Designing a minibinder against a 4Fe-4S binding protein

How can a small helical protein cover a surface that mixes oily side chains with polar groups? The site on this target, a 4Fe-4S binding protein, presents valines, prolines, tyrosines and cysteines along short helices and loops, interspersed with an asparagine, a threonine and exposed backbone. A binder must displace water from the nonpolar parts without leaving the polar ones short of hydrogen bonds.

The target sequence is MIEQKVYYDSSRCKGCLYCLHNCPTKAISLSGQTNENGYEMISINQEKCVSCGTCYVVCPDYALTVIKKAI

The 90-residue starting binder is SDKAMDLFLEMNSIFAQVVAENPEVIDDAQDLVDAAKKAKGMKGRMKVAGKNMKNIVKTYPGLNPKLDELEDLADDLMDNVDDFKDDDSS

Predicted structure:
Amino acid sequence: MIEQKVYYDSSRCKGCLYCLHNCPTKAISLSGQTNENGYEMISINQEKCVSCGTCYVVCPDYALTVIKKAI
Amino acid sequence: SDKAMDLFLEMNSIFAQVVAENPEVIDDAQDLVDAAKKAKGMKGRMKVAGKNMKNIVKTYPGLNPKLDELEDLADDLMDNVDDFKDDDSS
Repeated sequence: MIEQKVYYDSSRCKGCLYCLHNCPTKAISLSGQTNENGYEMISINQEKCVSCGTCYVVCPDYALTVIKKAI
Repeated sequence: SDKAMDLFLEMNSIFAQVVAENPEVIDDAQDLVDAAKKAKGMKGRMKVAGKNMKNIVKTYPGLNPKLDELEDLADDLMDNVDDFKDDDSS
């Protein structure tokens, strides 16, 4: 079972791609699909994610949530 | 575009690289996220992030040369954040 570190709510996403451009491990990529509002959706590779939380911090639409602390 | 937003994005990008290179900083990164969750609007989030970033830099002197760049970026952000217009609040 792959551990989920970041939750993505596509219905909130407006496709600014700040999260994609700011991810240091490139865990975030374009999914090739659009949400019901016509914005491009992202996809998260949870194995590449290092739980830094940058994607949450830069997202103006609160589409991303950090679920796990690494302690 | 908006100078405060540009500084904010650059600061966060460099910090994320520091976390990837220095995993011991991950707890501080998650504390910053927790503080940002309490902020109101993007302007408030920028202020919280800038304050927390400066504290993190002071916690790890000499750990990574990118931390010195982060302190400069955080200072610049704090100088510009009050000019940011938070359109989501209107």

All structures and binding effects here come from computation, and none has been measured. Each step applies edits to the binder and compares the variant with the baseline, the best design up to that point.

1. What happens with S13G and A16G in the first helix, together with S89P in the tail? Result: the combination is predicted to be beneficial and becomes the baseline. Binder Gly13 keeps the backbone hydrogen bond that serine makes to target Asn22. Binder Ala16 rests against target Pro24 and Thr54, whereas Gly16 only grazes them and Cys52. Position 89 stays clear of the target. Glycine usually costs a helix some stability, but here it may let the two proteins sit closer, although no single edit can take the credit.

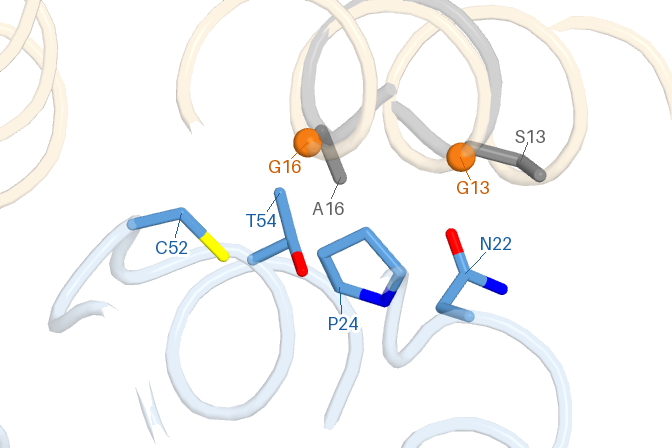
A16G and S13G beside target Asn22, Pro24, Cys52 and Thr54, with old side chains gray, new ones orange and target residues blue. Dashes in these pictures mark polar contacts in a single prediction; the text goes by what most predictions agree on, which may be fewer bonds.

2. How does the binder respond to two added hydroxyl groups, from F15Y and A29S? Result: the pair is expected to reduce affinity and is dropped. Binder position 15 only brushes target Thr54 with either ring. Binder Ser29 leans on target Cys52 more than alanine does and hydrogen bonds to its backbone, while binder Ala36 gains contact with target Tyr56. These gains do not explain the decline, though a new hydrogen bond need not repay the cost of stripping water from a hydroxyl.

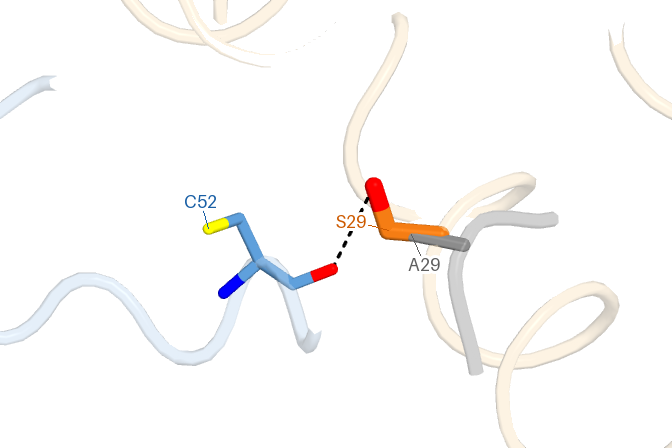
A29S next to target Cys52.

3. What follows from L9K and Q17N in the first helix, with P89V in the tail? Result: a large drop in affinity is predicted, so the baseline stands. Binder Leu9 lies against target Tyr18 and Val58, but lysine reaches only Tyr18, and binder Met5 loses its own contact with that ring. Binder position 17 still skims target Pro24, and position 89 remains free. The likeliest cause is a charged side chain replacing leucine over a nonpolar patch.

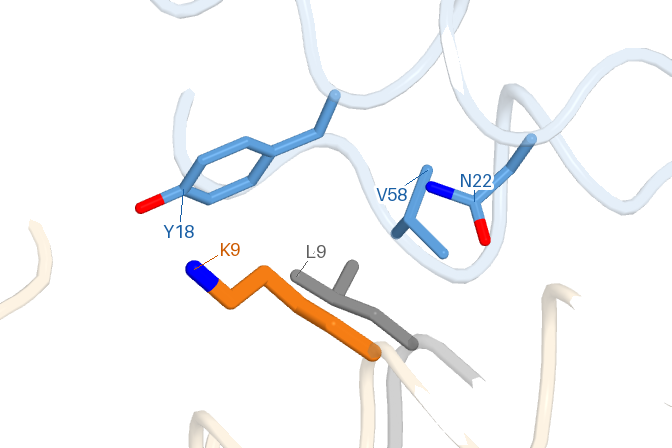
L9K with target Tyr18, Asn22 and Val58.

4. Do L7I in the first helix and N52F in the third make a difference? Result: they are predicted to be neutral and are not kept. Neither binder position has a lasting contact with the target, before or after. Elsewhere, binder Leu9 gains a backbone hydrogen bond to target Asn22 and binder Ile26 leaves target Ser51, with no apparent net effect.

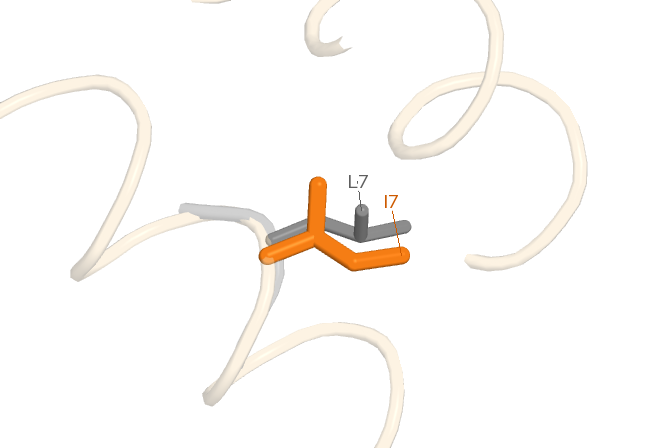
L7I, with no target residue near enough to draw.

5. What comes of placing alanine at three positions, through L9A, G16A and V33A? Result: the set is predicted to be strongly deleterious and is discarded. The variant has no reliable bound structure, so only the old contacts can guide us. Binder Leu9 covers target Tyr18 and Val58, and binder Val33 covers target Gly53 and Tyr56. Shortening both probably removes nonpolar support from two helices at once, while binder position 16 regains the methyl group removed in step 1.

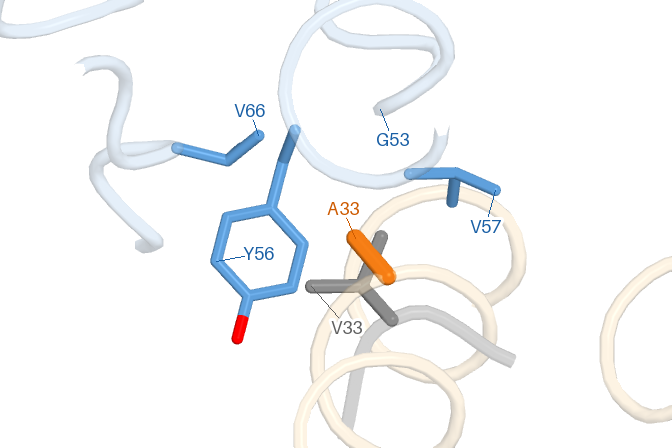
V33A near target Gly53, Tyr56, Val57 and Val66.

6. How do the larger side chains of L9Y, V19L and D34Y fare? Result: affinity is expected to fall, and the baseline is retained. Binder Tyr9 still meets target Tyr18 and Val58, binder Leu19 adds target Pro24 to its contact with Cys52, and binder Ile26 picks up target Val50. However, binder Asp34 forms a salt bridge with target Lys68, and tyrosine merely lies against that lysine. Losing the charge pair may outweigh the extra packing, or the larger residues may fit less well.

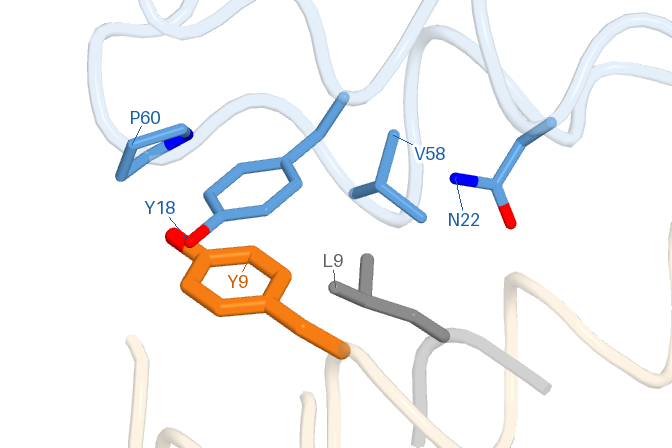
L9Y among target Tyr18, Asn22, Val58 and Pro60.

7. What is the effect of I26Y and L32N in the second helix, plus R45I in the third? Result: predicted affinity falls sharply, and the edits are rejected. No dependable complex emerges. In the baseline, binder Ile26 touches target Ser51 and binder Leu32 touches target Val57. Binder Arg45 hydrogen bonds to the target backbone at Val57 and Cys59 and to Tyr62, while also packing against Val57 and Tyr62. An isoleucine side chain cannot make those bonds, so R45I is a leading suspect, though the other edits may contribute.

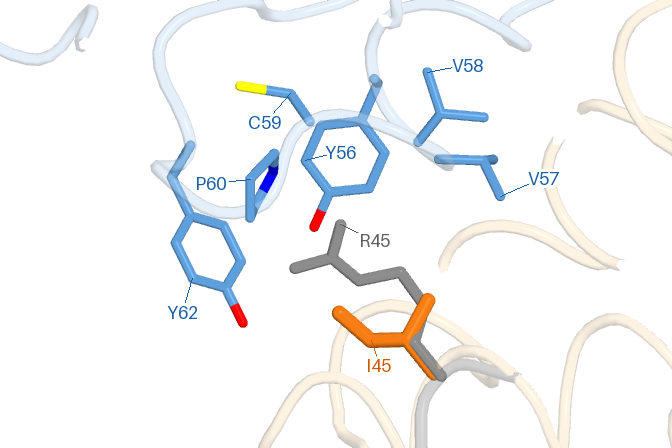
R45I near target Tyr56 through Pro60 and Tyr62, with the variant laid onto the earlier design's pose.

8. What do P89I and S90W do at the end of the chain? Result: no real change in affinity is expected, so the baseline stays. Binder position 89 remains away from the target, but Trp90 reaches target Pro60, which serine does not. Meanwhile, binder Met5 loses target Tyr18. A contact from a flexible tail may earn little because the tail must give up freedom to make it.

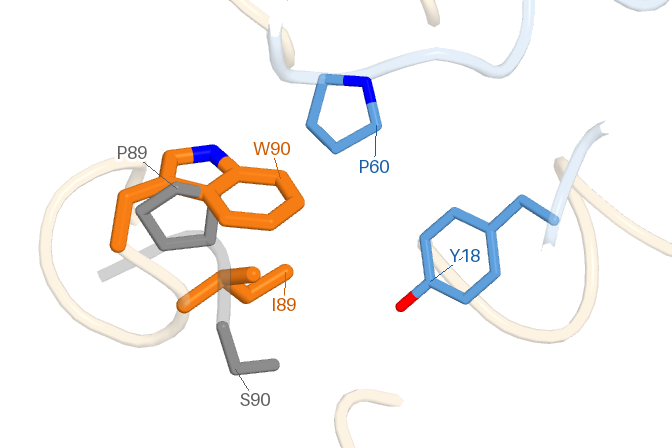
S90W and P89I with target Tyr18 and Pro60, the old binder laid onto the new pose.

9. What happens when two methionines are replaced, through M5L and M42R? Result: the pair is predicted to be highly deleterious and is set aside. The variant cannot be placed on the target with confidence. In the baseline, binder Met5 rests on target Tyr18 and binder Met42 on target Pro60. Since the Met5 contact disappears in step 8 without a net penalty, suspicion leans toward M42R, which brings a charge to a nonpolar proline ring.

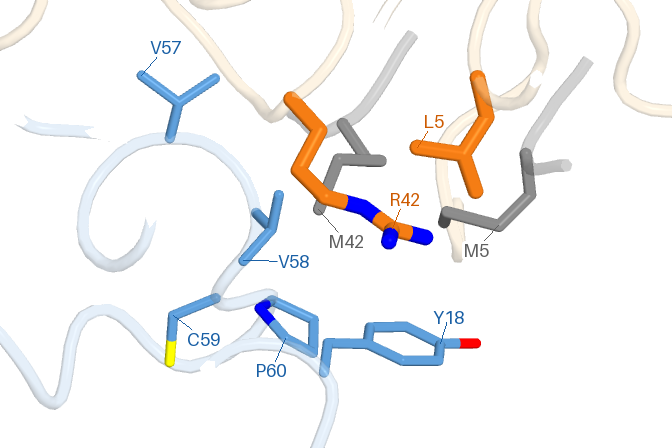
M42R and M5L with target Tyr18, Val57, Val58, Cys59 and Pro60.

10. Where does rearranging charges with L9K, L32E and D34F lead? Result: it is expected to reduce affinity greatly, leaving the baseline in place. Again there is no trustworthy bound model. Two binder leucines that cover target Tyr18, Val58 and Val57 become charged, and the aspartate paired with target Lys68 becomes nonpolar. Each edit plausibly mismatches its surroundings, and their effects cannot be separated.

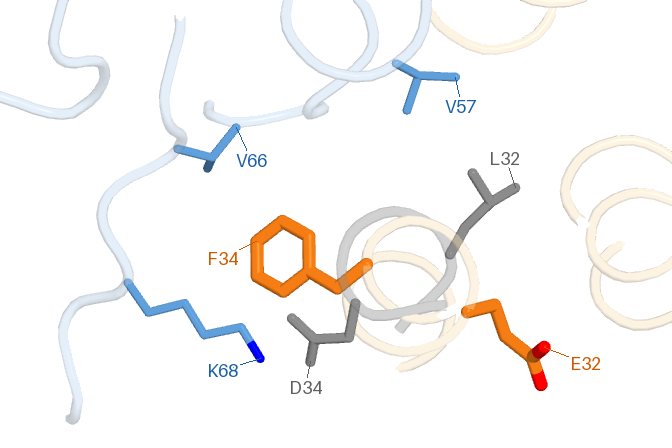
D34F and L32E near target Val57, Val66 and Lys68, with the variant laid onto the earlier design's pose.

11. How does the design change with D2S near the start of the chain and A49T in the third helix? Result: these edits are expected to enhance affinity and form the new baseline. Binder position 2 stays off the target, while Thr49 lightly touches target Val57, which alanine does not. Three contacts fade: binder Met5 with target Tyr18, binder Gly13's hydrogen bond with target Asn22, and binder Leu32 with target Val57. Threonine may fill a small gap, but the contacts do not clearly account for the gain.

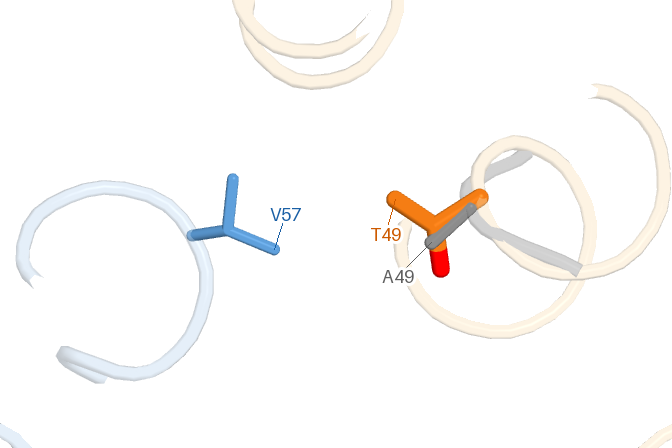
A49T beside target Val57.

12. What about A35L in the second helix, E71K in the fourth and D87P in the tail? Result: the prediction is neutral, and none is carried forward. These binder positions make no stable contact with the target in either form, which may be why even a charge reversal passes unnoticed.

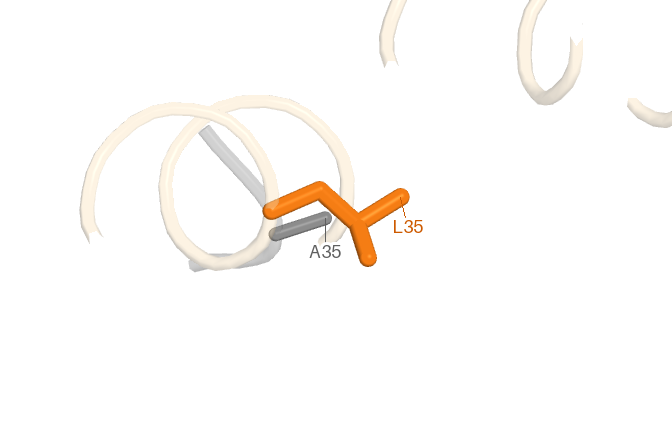
A35L, with no target residue close enough to show.

13. What do N12A, I26L and V33A bring about together? Result: they are predicted to be severely deleterious, and the baseline holds. Binder Asn12 makes a backbone hydrogen bond with target Thr54 and sits against Val57 and Val58, whereas alanine hardly reaches any of them. Binder Ala33 likewise keeps only faint contact with target Gly53, Tyr56 and Val57. Binder Leu26 preserves the contact with target Ser51, so the two shortened side chains are the more probable cause.

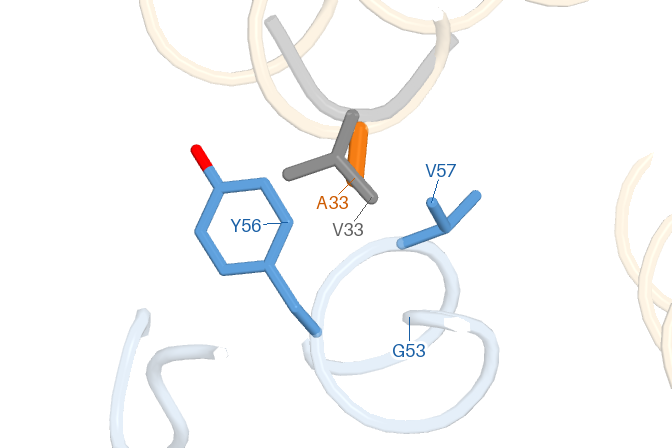
V33A facing target Gly53, Tyr56 and Val57.

14. What happens if G13S and G16A restore two starting residues, alongside S2P? Result: lower affinity is expected, so the glycines stay. Binder Ser13 recovers the backbone hydrogen bond to target Asn22, and binder Ala16 again presses on target Pro24 and Thr54. Position 2 remains out of contact. Despite the added interactions, the outcome agrees with step 1 in suggesting that this stretch leaves little room for side chains, although S2P could share the blame.

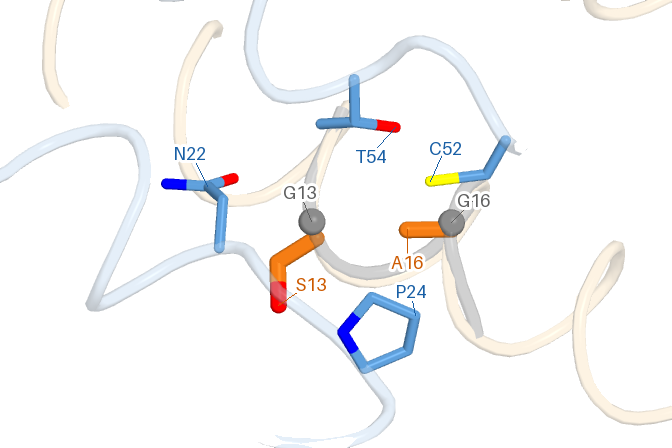
G16A and G13S with target Asn22, Pro24, Cys52 and Thr54.

15. How do L7I and I14T in the first helix combine with E69K in the fourth? Result: the trio is predicted to be beneficial and is adopted as the baseline. None of these binder positions holds a contact with the target before or after, so the interface offers no explanation. An effect on the binder's own fold or charge is possible. L7I also appears in the neutral step 4, which hints that the other two edits matter more.

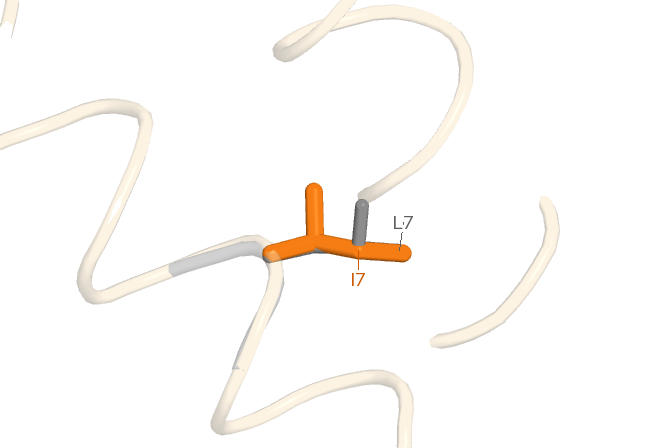
L7I, which has no target residue within drawing distance.

16. What is the outcome of D34G, R45F and T49V? Result: a steep loss of affinity is predicted, and the edits are abandoned. No credible binding arrangement is found. Glycine cannot keep binder Asp34's salt bridge to target Lys68, and phenylalanine cannot supply binder Arg45's hydrogen bonds to target Val57, Cys59 and Tyr62. Valine resembles binder Thr49 in shape but lacks its hydroxyl. As in step 7, a nonpolar residue seems a poor substitute for the arginine, though that edit is never tested alone.

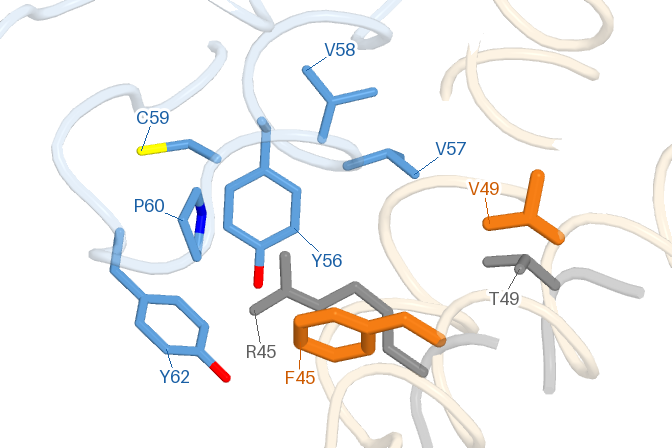
R45F and T49V near target Tyr56 through Pro60 and Tyr62.

17. How does the binder take V33L and A36L in the second helix, with T49S in the third? Result: the combination is expected to reduce affinity markedly and is not retained. Binder Leu33 keeps target Gly53 and Tyr56 and adds Val66, while binder Leu36 bears on target Tyr56 and Val57, which alanine only skirts. Binder Ser49 still grazes Val57, but binder Lys37 loses Tyr56. The leucines may overfill the space and shift the helix. With steps 5 and 13, this suggests that valine is a good size for binder position 33.

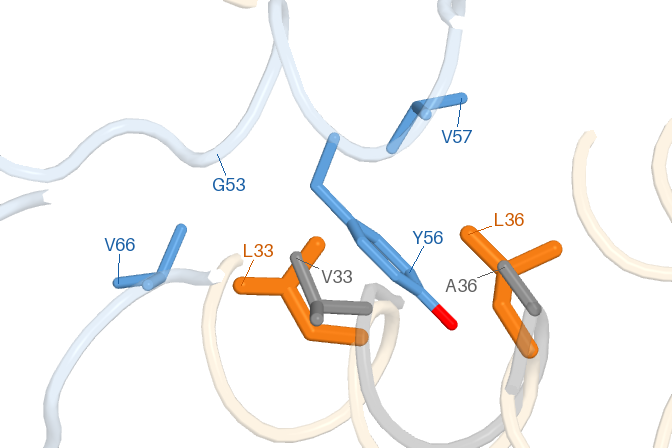
V33L and A36L with target Gly53, Tyr56, Val57 and Val66.

18. What does A35L do when paired with P61K in a loop? Result: the pair is predicted to be neutral, and the baseline is unchanged. Neither binder position engages the target, and binder Ala29 slips away from target Cys52 at no evident cost. A35L has now appeared in two neutral variants, suggesting a tolerant position.

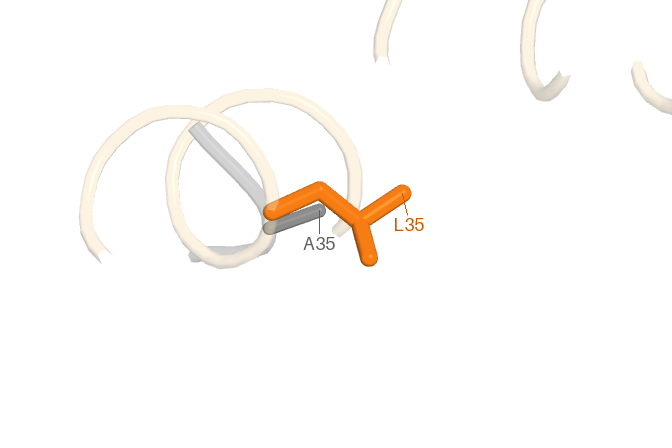
A35L, drawn without target residues because none is nearby.

19. What follows from G13T and G16N, together with the longer acid of D34E? Result: the set is predicted to be very deleterious and is left behind. Binder Thr13 and Asn16 both hydrogen bond to target Asn22, and Asn16 also bonds to Thr54. At the margins, the binder gains contacts with target Val50, Ser51 and the Tyr56 backbone. Yet binder Asn12 loses its bond to target Thr54 and its contact with Val57, binder Val19 leaves target Cys52, and binder Glu34 fails to hold target Lys68. The new side chains may pry the first helix from its seat, with the broken salt bridge adding to the cost.

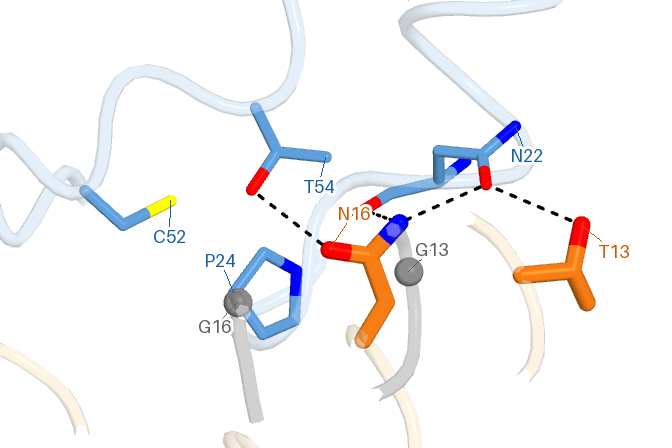
G16N and G13T beside target Asn22, Pro24, Cys52 and Thr54.

The best design overall is the baseline from step 15, which carries D2S, L7I, S13G, I14T, A16G, A49T, E69K and S89P. Its interface is modelled with confidence, and it is predicted to bind far better than the starting design.

The final sequence is SSKAMDIFLEMNGTFGQVVAENPEVIDDAQDLVDAAKKAKGMKGRMKVTGKNMKNIVKTYPGLNPKLDKLEDLADDLMDNVDDFKDDDPS

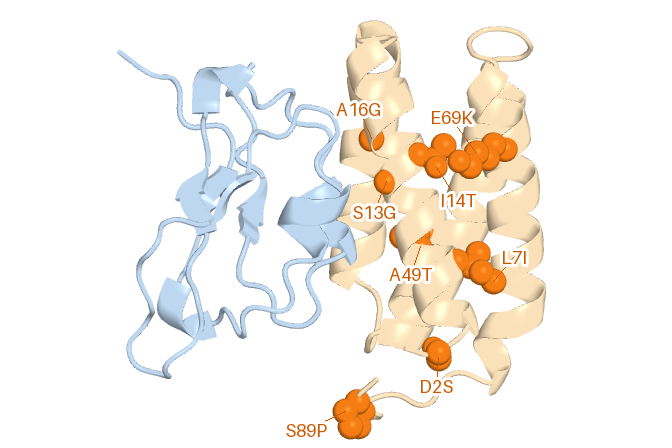
The whole final complex, with the target pale blue, the binder pale orange and side chains that differ from the start shown as orange spheres.

What does this target want from a binder? Because the edits come in groups, preferences at single positions remain inferences. The predictions favor nonpolar cover of well-matched size: binder Phe8 on target Val57, Leu9 on target Tyr18 and Val58, Val19 on target Cys52, Val33 on target Gly53 and Tyr56, and Met42 on target Pro60. They also favor keeping particular polar partners, with binder Arg45 bonding to target Tyr62 and the backbone of Val57 and Cys59, binder Asn12 meeting target Thr54, and binder Asp34 pairing with target Lys68. Glycine is preferred at binder positions 13 and 16, opposite target Asn22 and Pro24, and threonine appears to suit binder position 49.

The predictions argue against charges at binder positions 9, 32 and 42, nonpolar replacements for Arg45, shortening Asn12 or Val33, and extra bulk at positions 33 and 36. Added hydrogen bonds and packing repeatedly accompany weaker predicted binding here, so judge each new contact by what it may displace.